The target is 23S rRNA (uracil(1939)-C(5))-methyltransferase RlmD from an unclassified Ignavibacteriota bacterium.

Target sequence, possibly a single domain: MVAWDLYCGTGSIALPAAKRVKEMHGVELVESSISDAKVNAELNGIKNTTFQVADLHAKDTPELLDKLPKPDVIFIDPPRAGMHTNLVEHLLTVNAPKIVYVSCNPSTQARDCQLLGEKYKVVSVLPVDMFPQTYHIESIAVLERI

Starting minibinder sequence: LSPAEVEAAVEAVREWLSENGYELVSYQADPFEQSLRDAQEFFIHEPIDSEDYDLVLMVTHRRKGSSKLLMGFGLFRNGRLVRVLHED

Co-folded model of the target and the binder:
Amino acid sequence: MVAWDLYCGTGSIALPAAKRVKEMHGVELVESSISDAKVNAELNGIKNTTFQVADLHAKDTPELLDKLPKPDVIFIDPPRAGMHTNLVEHLLTVNAPKIVYVSCNPSTQARDCQLLGEKYKVVSVLPVDMFPQTYHIESIAVLERI
Amino acid sequence: LSPAEVEAAVEAVREWLSENGYELVSYQADPFEQSLRDAQEFFIHEPIDSEDYDLVLMVTHRRKGSSKLLMGFGLFRNGRLVRVLHED
């Protein structure tokens, strides 16, 4: 199983999930977050991860993502405003069997899930407190390719 | 902001979008600092000086005749719409 973690931050999703997959590929805009994710992987003995700095909203992002191994699952934890529509359209072409969309903003999550609805159905939505020190509730939407 | 002030802001963005070939679908009014950060993070190559604005309204819109949902932000100063950042 190959996984991607888009908007991976310091690896808060990628690193726990890496233990359950063959390879994990994280992408994040902020260089210091990627540095921290690599340090965290080393400290936890996790060896099946790659982390790279990229602007997921840039025009050349589809080409960058196409260089990664094809994913069986894509984890996405975008900012509150969600994803740019061009990224959503590219994810439809990537055609991963499963997408796991983590969000703190139900409205933009719903917007992005509607756009993904061309090829995906939402099979579950779970409220989760992923960051207890911030007291924010996340919503996890699991999408499966139709 | 009062409900009337939010309603006026929403209508200003709706009018701007309509004049530019779009339809407002929905909006979200959050505290200014949060919404400003949301706009800056979404449009990271667009300079947004926090001193120029006092209200940011996150909007979902679409081109007339399209089902494709697009993201945008209305940026306000003293009750007046100053700028709209939006996807095409």

All structures and binding effects described here are computed predictions, not laboratory measurements.

## Variant 1

What do Q28E, in the binder's first strand, and L69E, in a loop, do to the starting design?

The pair is predicted to be neutral. Binder position 28 trades a hydrogen bond to target Asn105 for a salt bridge with Arg80. Position 69 loses target Gln114 but still touches Arg111, adding a backbone hydrogen bond to it. Gains may offset losses. Only improvements are carried forward, so the starting design remains the incumbent, the best so far.

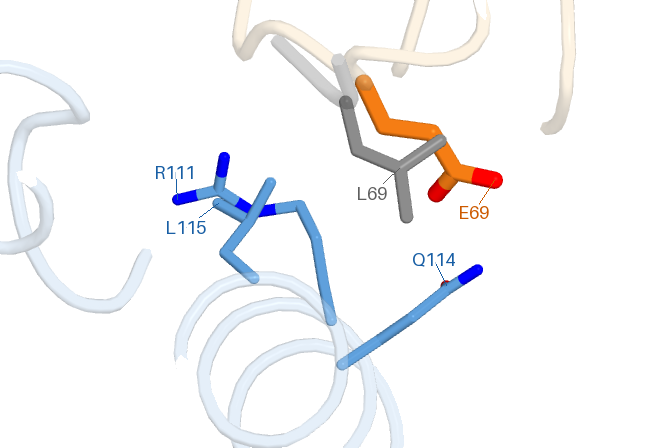
L69E, with the old side chain gray, the new one orange, and target Arg111, Gln114 and Leu115 blue. These views use one predicted model apiece and draw its polar contacts as dashes; the text counts only contacts that most of the models share.

## Variant 2

How does E41R, in the second helix, fare with the loop mutation K68R?

This variant is expected to be a weaker binder. Binder position 41 loses its faint contact with target Pro79, while Arg68 preserves lysine's contacts with target Thr85 and Glu89. Binder Gln34 even gains a hydrogen bond to target Arg80, so the contacts do not readily explain the decline.

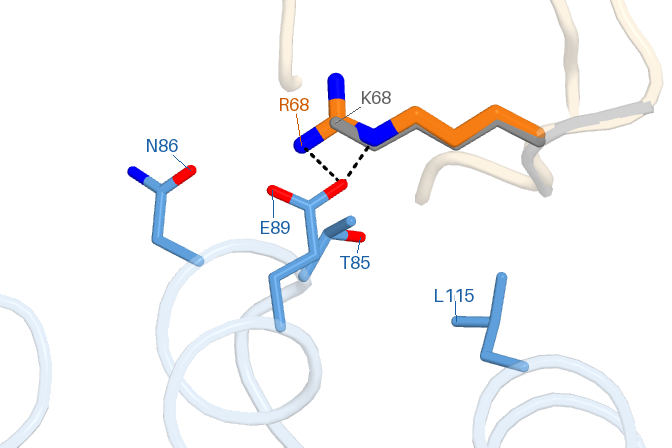
K68R beside target Thr85, Asn86 and Glu89.

## Variant 3

What if D30E and D38E lengthen acidic side chains in a loop and the second helix?

The change is predicted to be strongly deleterious. Both binder aspartates form salt bridges with target Arg80, whereas the variant cannot be placed reliably. Since charge is preserved, side-chain length probably matters at one or both positions.

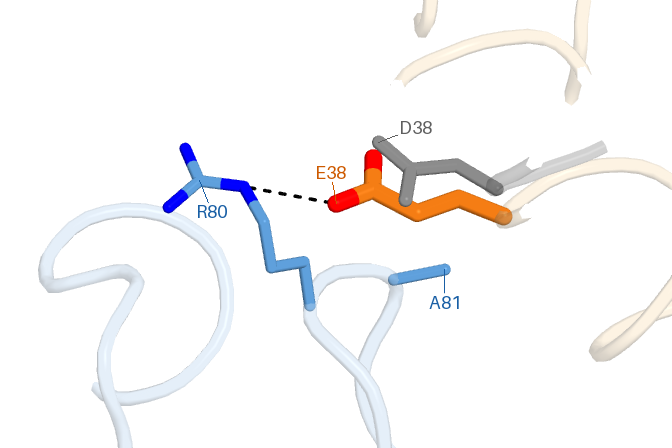
D38E near target Arg80 and Ala81.

## Variant 4

What follows from the loop mutations H45L and K68N?

A much weaker binder is expected. Binder Leu45 cannot supply histidine's hydrogen bond to target Asp55, and Asn68 exchanges target Thr85 and the Glu89 salt bridge for contact with Leu115. Target His84 gains contacts with binder Glu87 but loses its backbone hydrogen bond with binder Phe42. The lost polar pairings plausibly outweigh the gains.

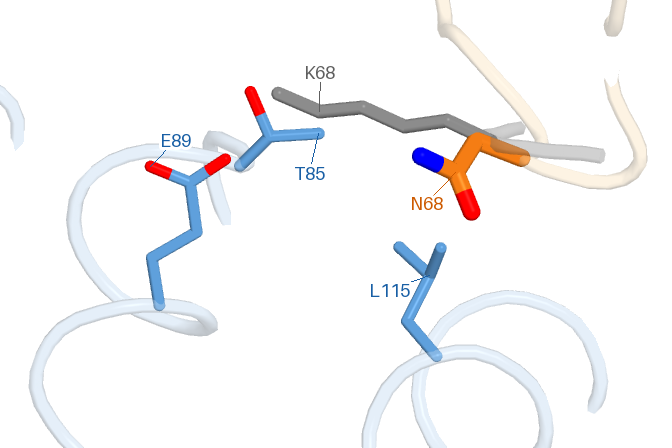
K68N with target Thr85, Glu89 and Leu115.

## Variant 5

How do F73A, in the third strand, and E87K, in a loop, affect the design?

They are predicted to be highly deleterious. In the incumbent, Phe73 only grazes target Ala81, but Glu87 hydrogen-bonds to the backbone of target Thr85 and forms a salt bridge with Arg111. The variant has no dependable placement. Lysine may repel that arginine, and removing phenylalanine could also loosen the binder's fold.

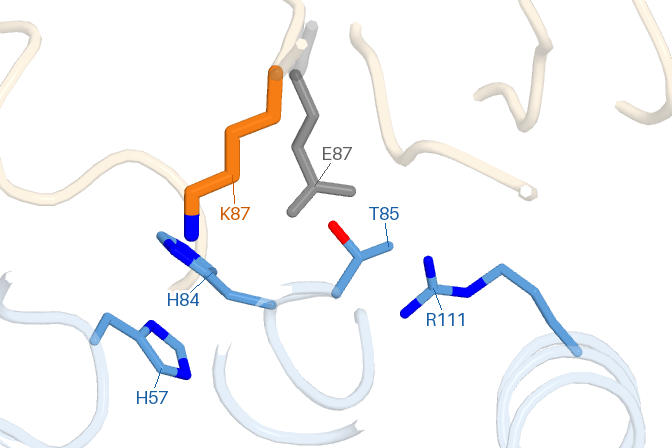
E87K overlaid on the incumbent's pose, near target His84, Thr85 and Arg111.

## Variant 6

What happens when L69V accompanies M71Y in the third strand?

Predicted binding is far weaker. Binder Leu69 and Met71 both rest against target Arg111, with Leu69 also reaching Gln114. The new contacts are uncertain, but shorter valine or bulkier tyrosine might spoil this fit.

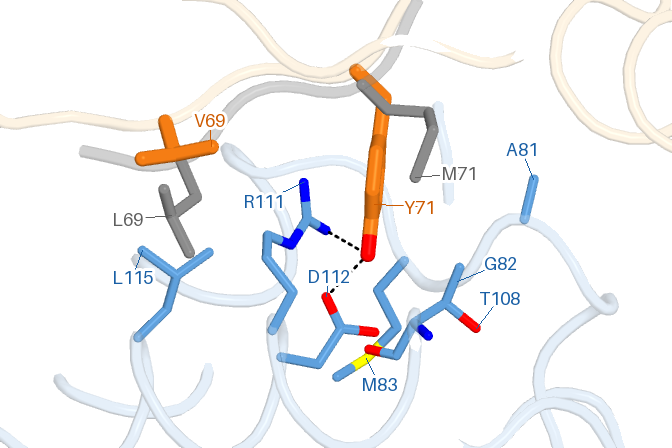
M71Y and L69V among target Ala81, Met83, Arg111 and Leu115.

## Variant 7

What is the effect of D38S with E87W?

The combination is predicted to be severely deleterious. It removes the binder acids that pair with target Arg80 and Arg111, and no convincing complex emerges. Neither serine nor tryptophan can form those salt bridges, a likely reason.

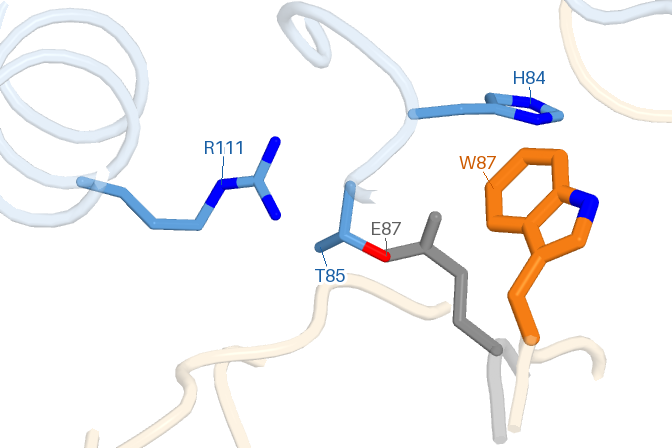
E87W superimposed on the incumbent's pose, beside target His84, Thr85 and Arg111.

## Variant 8

How does the loop mutation I44D fare alongside E87K?

This variant is expected to bind much more weakly. Binder Ile44 originally brushes target Leu29 and Asp55. Although the new arrangement is unresolved, both mutations could bring like charges together: binder Asp44 near target Asp55, and binder Lys87 near target Arg111.

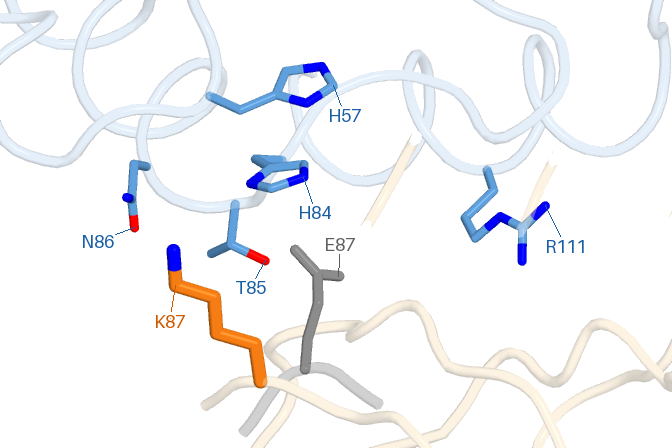
E87K with target His84, Thr85 and Arg111.

## Variant 9

What do the neighboring mutations K68R and L69P do?

Their predicted effect is neutral, so the incumbent stays. Binder Arg68 keeps contact with target Thr85 and the salt bridge to Glu89. Binder Pro69 still lies against target Arg111, swapping Gln114 for Leu115. Preserving both charge and packing may explain the tolerance.

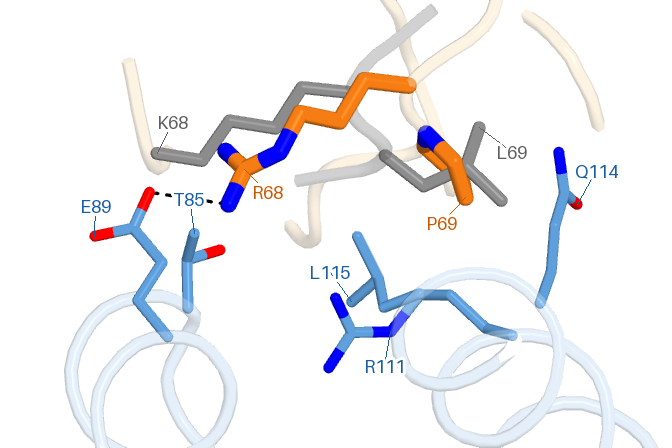
L69P and K68R near target Thr85, Glu89, Arg111 and Leu115.

## Variant 10

What if E41D and L69A shorten their side chains?

The expected result is a weaker binder. Binder Asp41 stays peripheral, grazing target His57 as well as Pro79. Binder Ala69 retains target Arg111 and adds a backbone hydrogen bond, but loses Gln114. Glu69 does the same in the neutral first variant, so these contacts leave the decline unexplained.

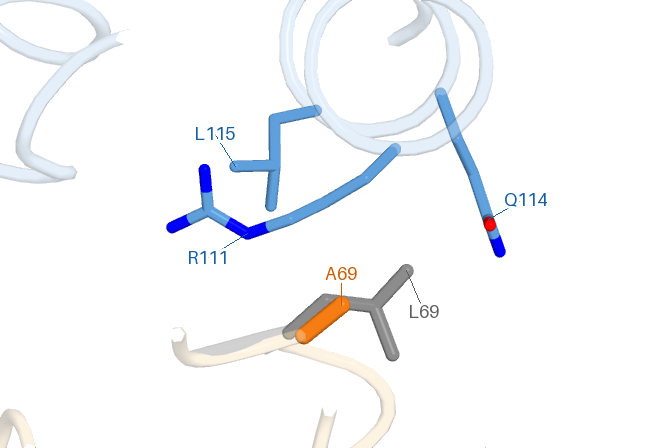
L69A beside target Arg111, Gln114 and Leu115.

## Variant 11

How does the design respond to D38Y and L69H?

These mutations are predicted to be strongly deleterious. Binder Asp38 can no longer pair with target Arg80, and histidine replaces the leucine lying against target Arg111 and Gln114. The variant's placement is uncertain; the lost charge is a plausible cause, but is not tested alone.

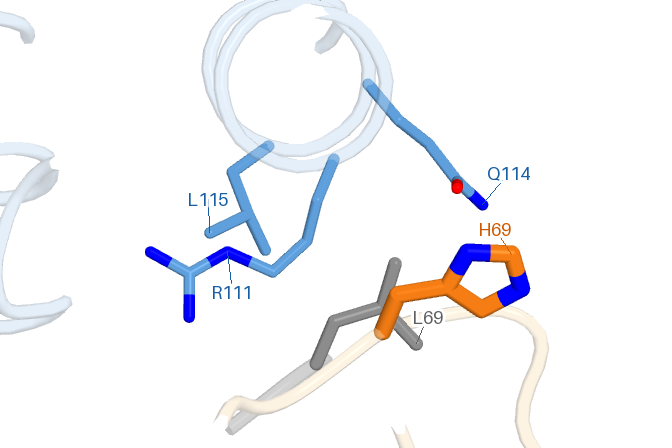
L69H near target Arg111, Gln114 and Leu115.

## Variant 12

What comes of combining K68R with M71Q?

The pair is predicted to be beneficial, and this variant becomes the incumbent. Binder Arg68 keeps target Thr85 and the Glu89 salt bridge, adding packing against Glu89 and a hydrogen bond to Asn86. Binder Gln71 trades methionine's contact with target Arg111 for a hydrogen bond to the Ala81 backbone, and binder Leu69 gains target Leu115. The new hydrogen bonds may help, though neither mutation is isolated.

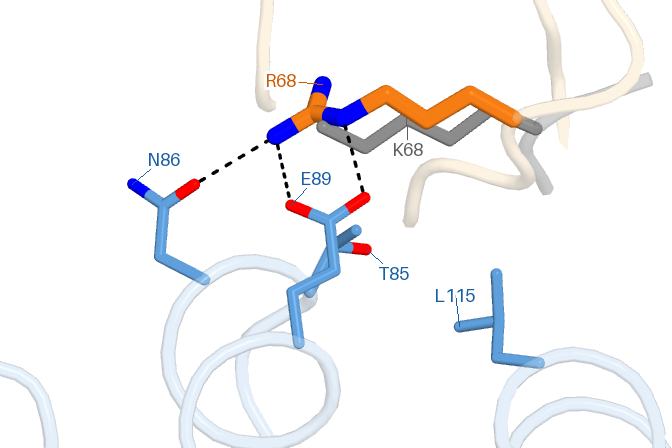
K68R among target Thr85, Asn86 and Glu89.

## Variant 13

What do Q28I and E87Y do to this incumbent?

A far weaker binder is predicted. Isoleucine cannot reproduce binder Gln28's hydrogen bond to target Asn105. Tyrosine replaces binder Glu87, which now touches target His84, hydrogen-bonds to Thr85 and pairs with Arg111. Lost polar contacts probably matter, although no reliable structure shows what replaces them.

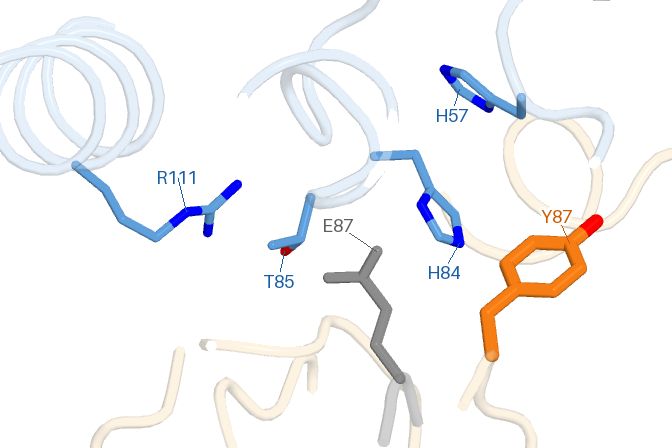
E87Y near target His84, Thr85 and Arg111.

## Variant 14

What if D38L and F42L put leucines in the second helix?

The change is predicted to be highly deleterious. The incumbent's Asp38 pairs with target Arg80, while its Phe42 lies against target Ala81, Met83 and His84. The variant cannot be positioned with confidence, perhaps for lack of the charge, the broad ring or both.

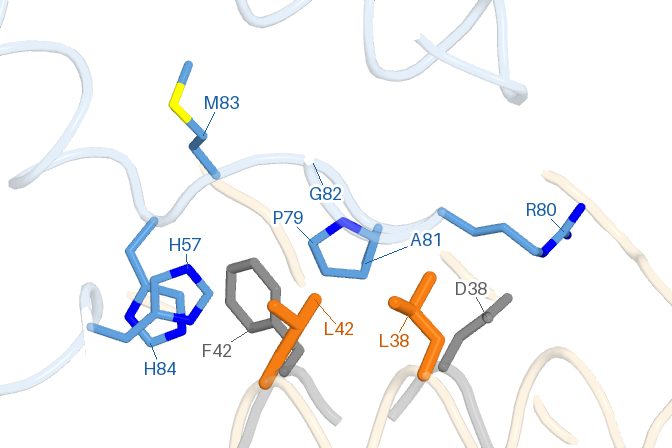
F42L and D38L laid onto the incumbent's pose, with target Arg80, Ala81, Met83 and His84.

## Variant 15

How do L1Q, at the binder's amino terminus, and L55F, in its second strand, fare?

This variant is expected to be a stronger binder, and both mutations are carried forward. Neither position steadily touches the target before or after. Elsewhere, target Arg111 gains a backbone hydrogen bond with binder Leu69 and packing with binder Gln71. An indirect adjustment of the fold is possible, but the contacts do not reveal how.

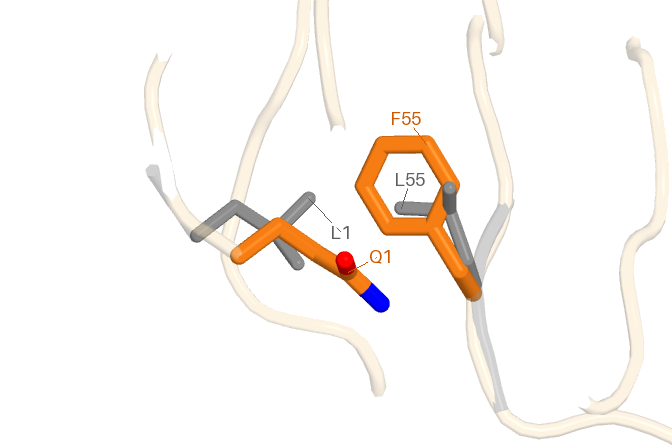
L1Q and L55F, with no target residue close enough to draw.

## Variant 16

What results from R68Y together with E87S?

Binding is predicted to be much weaker. Binder Tyr68 offers target Glu89 a hydrogen bond instead of a salt bridge, and exchanges Asn86 for Leu115. Binder Ser87 merely grazes target Thr85, losing His84 and Arg111. Binder Leu69 also loses its backbone hydrogen bonds to the target, while Gln71 redirects its hydrogen bond from target Ala81 to Arg111. Removing the charge pairs may unsettle the surrounding network.

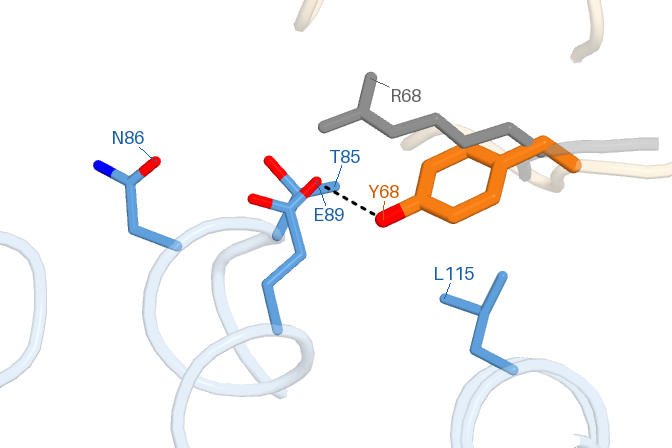
R68Y beside target Thr85, Asn86, Glu89 and Leu115.

## Variant 17

What happens with F42Y and E87R?

They are predicted to be strongly deleterious. Binder Tyr42 keeps phenylalanine's contacts and adds a hydrogen bond to the backbone of target Met83. Binder Arg87 hydrogen-bonds to target His84 but loses Thr85 and the Arg111 salt bridge, and binder Leu69 loses its backbone hydrogen bond to that arginine. Charge reversal seems the likelier cause, though tyrosine's own effect is unknown.

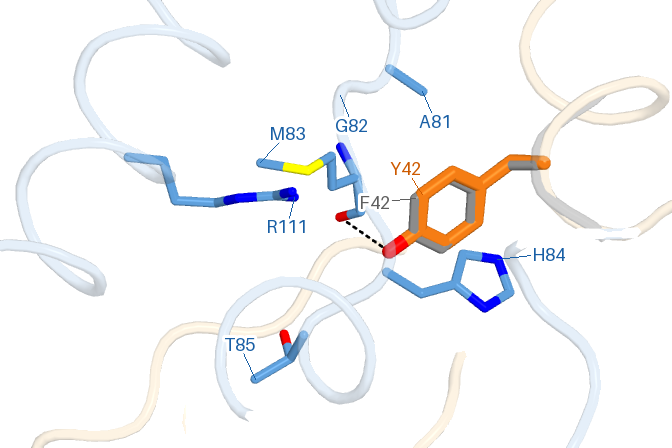
F42Y among target Ala81, Met83 and His84.

## What the predictions favor

Variant 15 is the best overall. It carries L1Q, L55F, K68R and M71Q, and is expected to be a far stronger binder than the starting design.

Final sequence: QSPAEVEAAVEAVREWLSENGYELVSYQADPFEQSLRDAQEFFIHEPIDSEDYDFVLMVTHRRKGSSRLLQGFGLFRNGRLVRVLHED

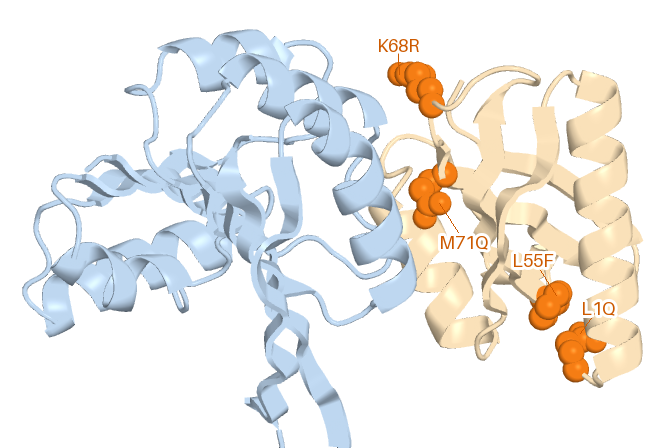
The final complex, with the target pale blue, the binder pale orange and side chains that differ from the start as orange spheres.

The predictions favor complementary charges: binder Asp30 and Asp38 facing target Arg80, binder Glu87 facing target Arg111, and binder Arg68 facing target Glu89. Around these, the best design places an aromatic ring at position 42 against target Ala81, Met83 and His84. Its His45 and Gln71 hydrogen-bond to target Asp55 and the Ala81 backbone, respectively. Its Leu69 lies against target Arg111, though glutamate and proline there appear in neutral variants. Away from the interface, binder Gln1 and Phe55 are favored as a pair.

Because every variant combines mutations, single-position lessons remain inferences. The clearest is to avoid replacing binder Asp38 or Glu87: every variant that does so is predicted to bind far more weakly, even the one that preserves charge.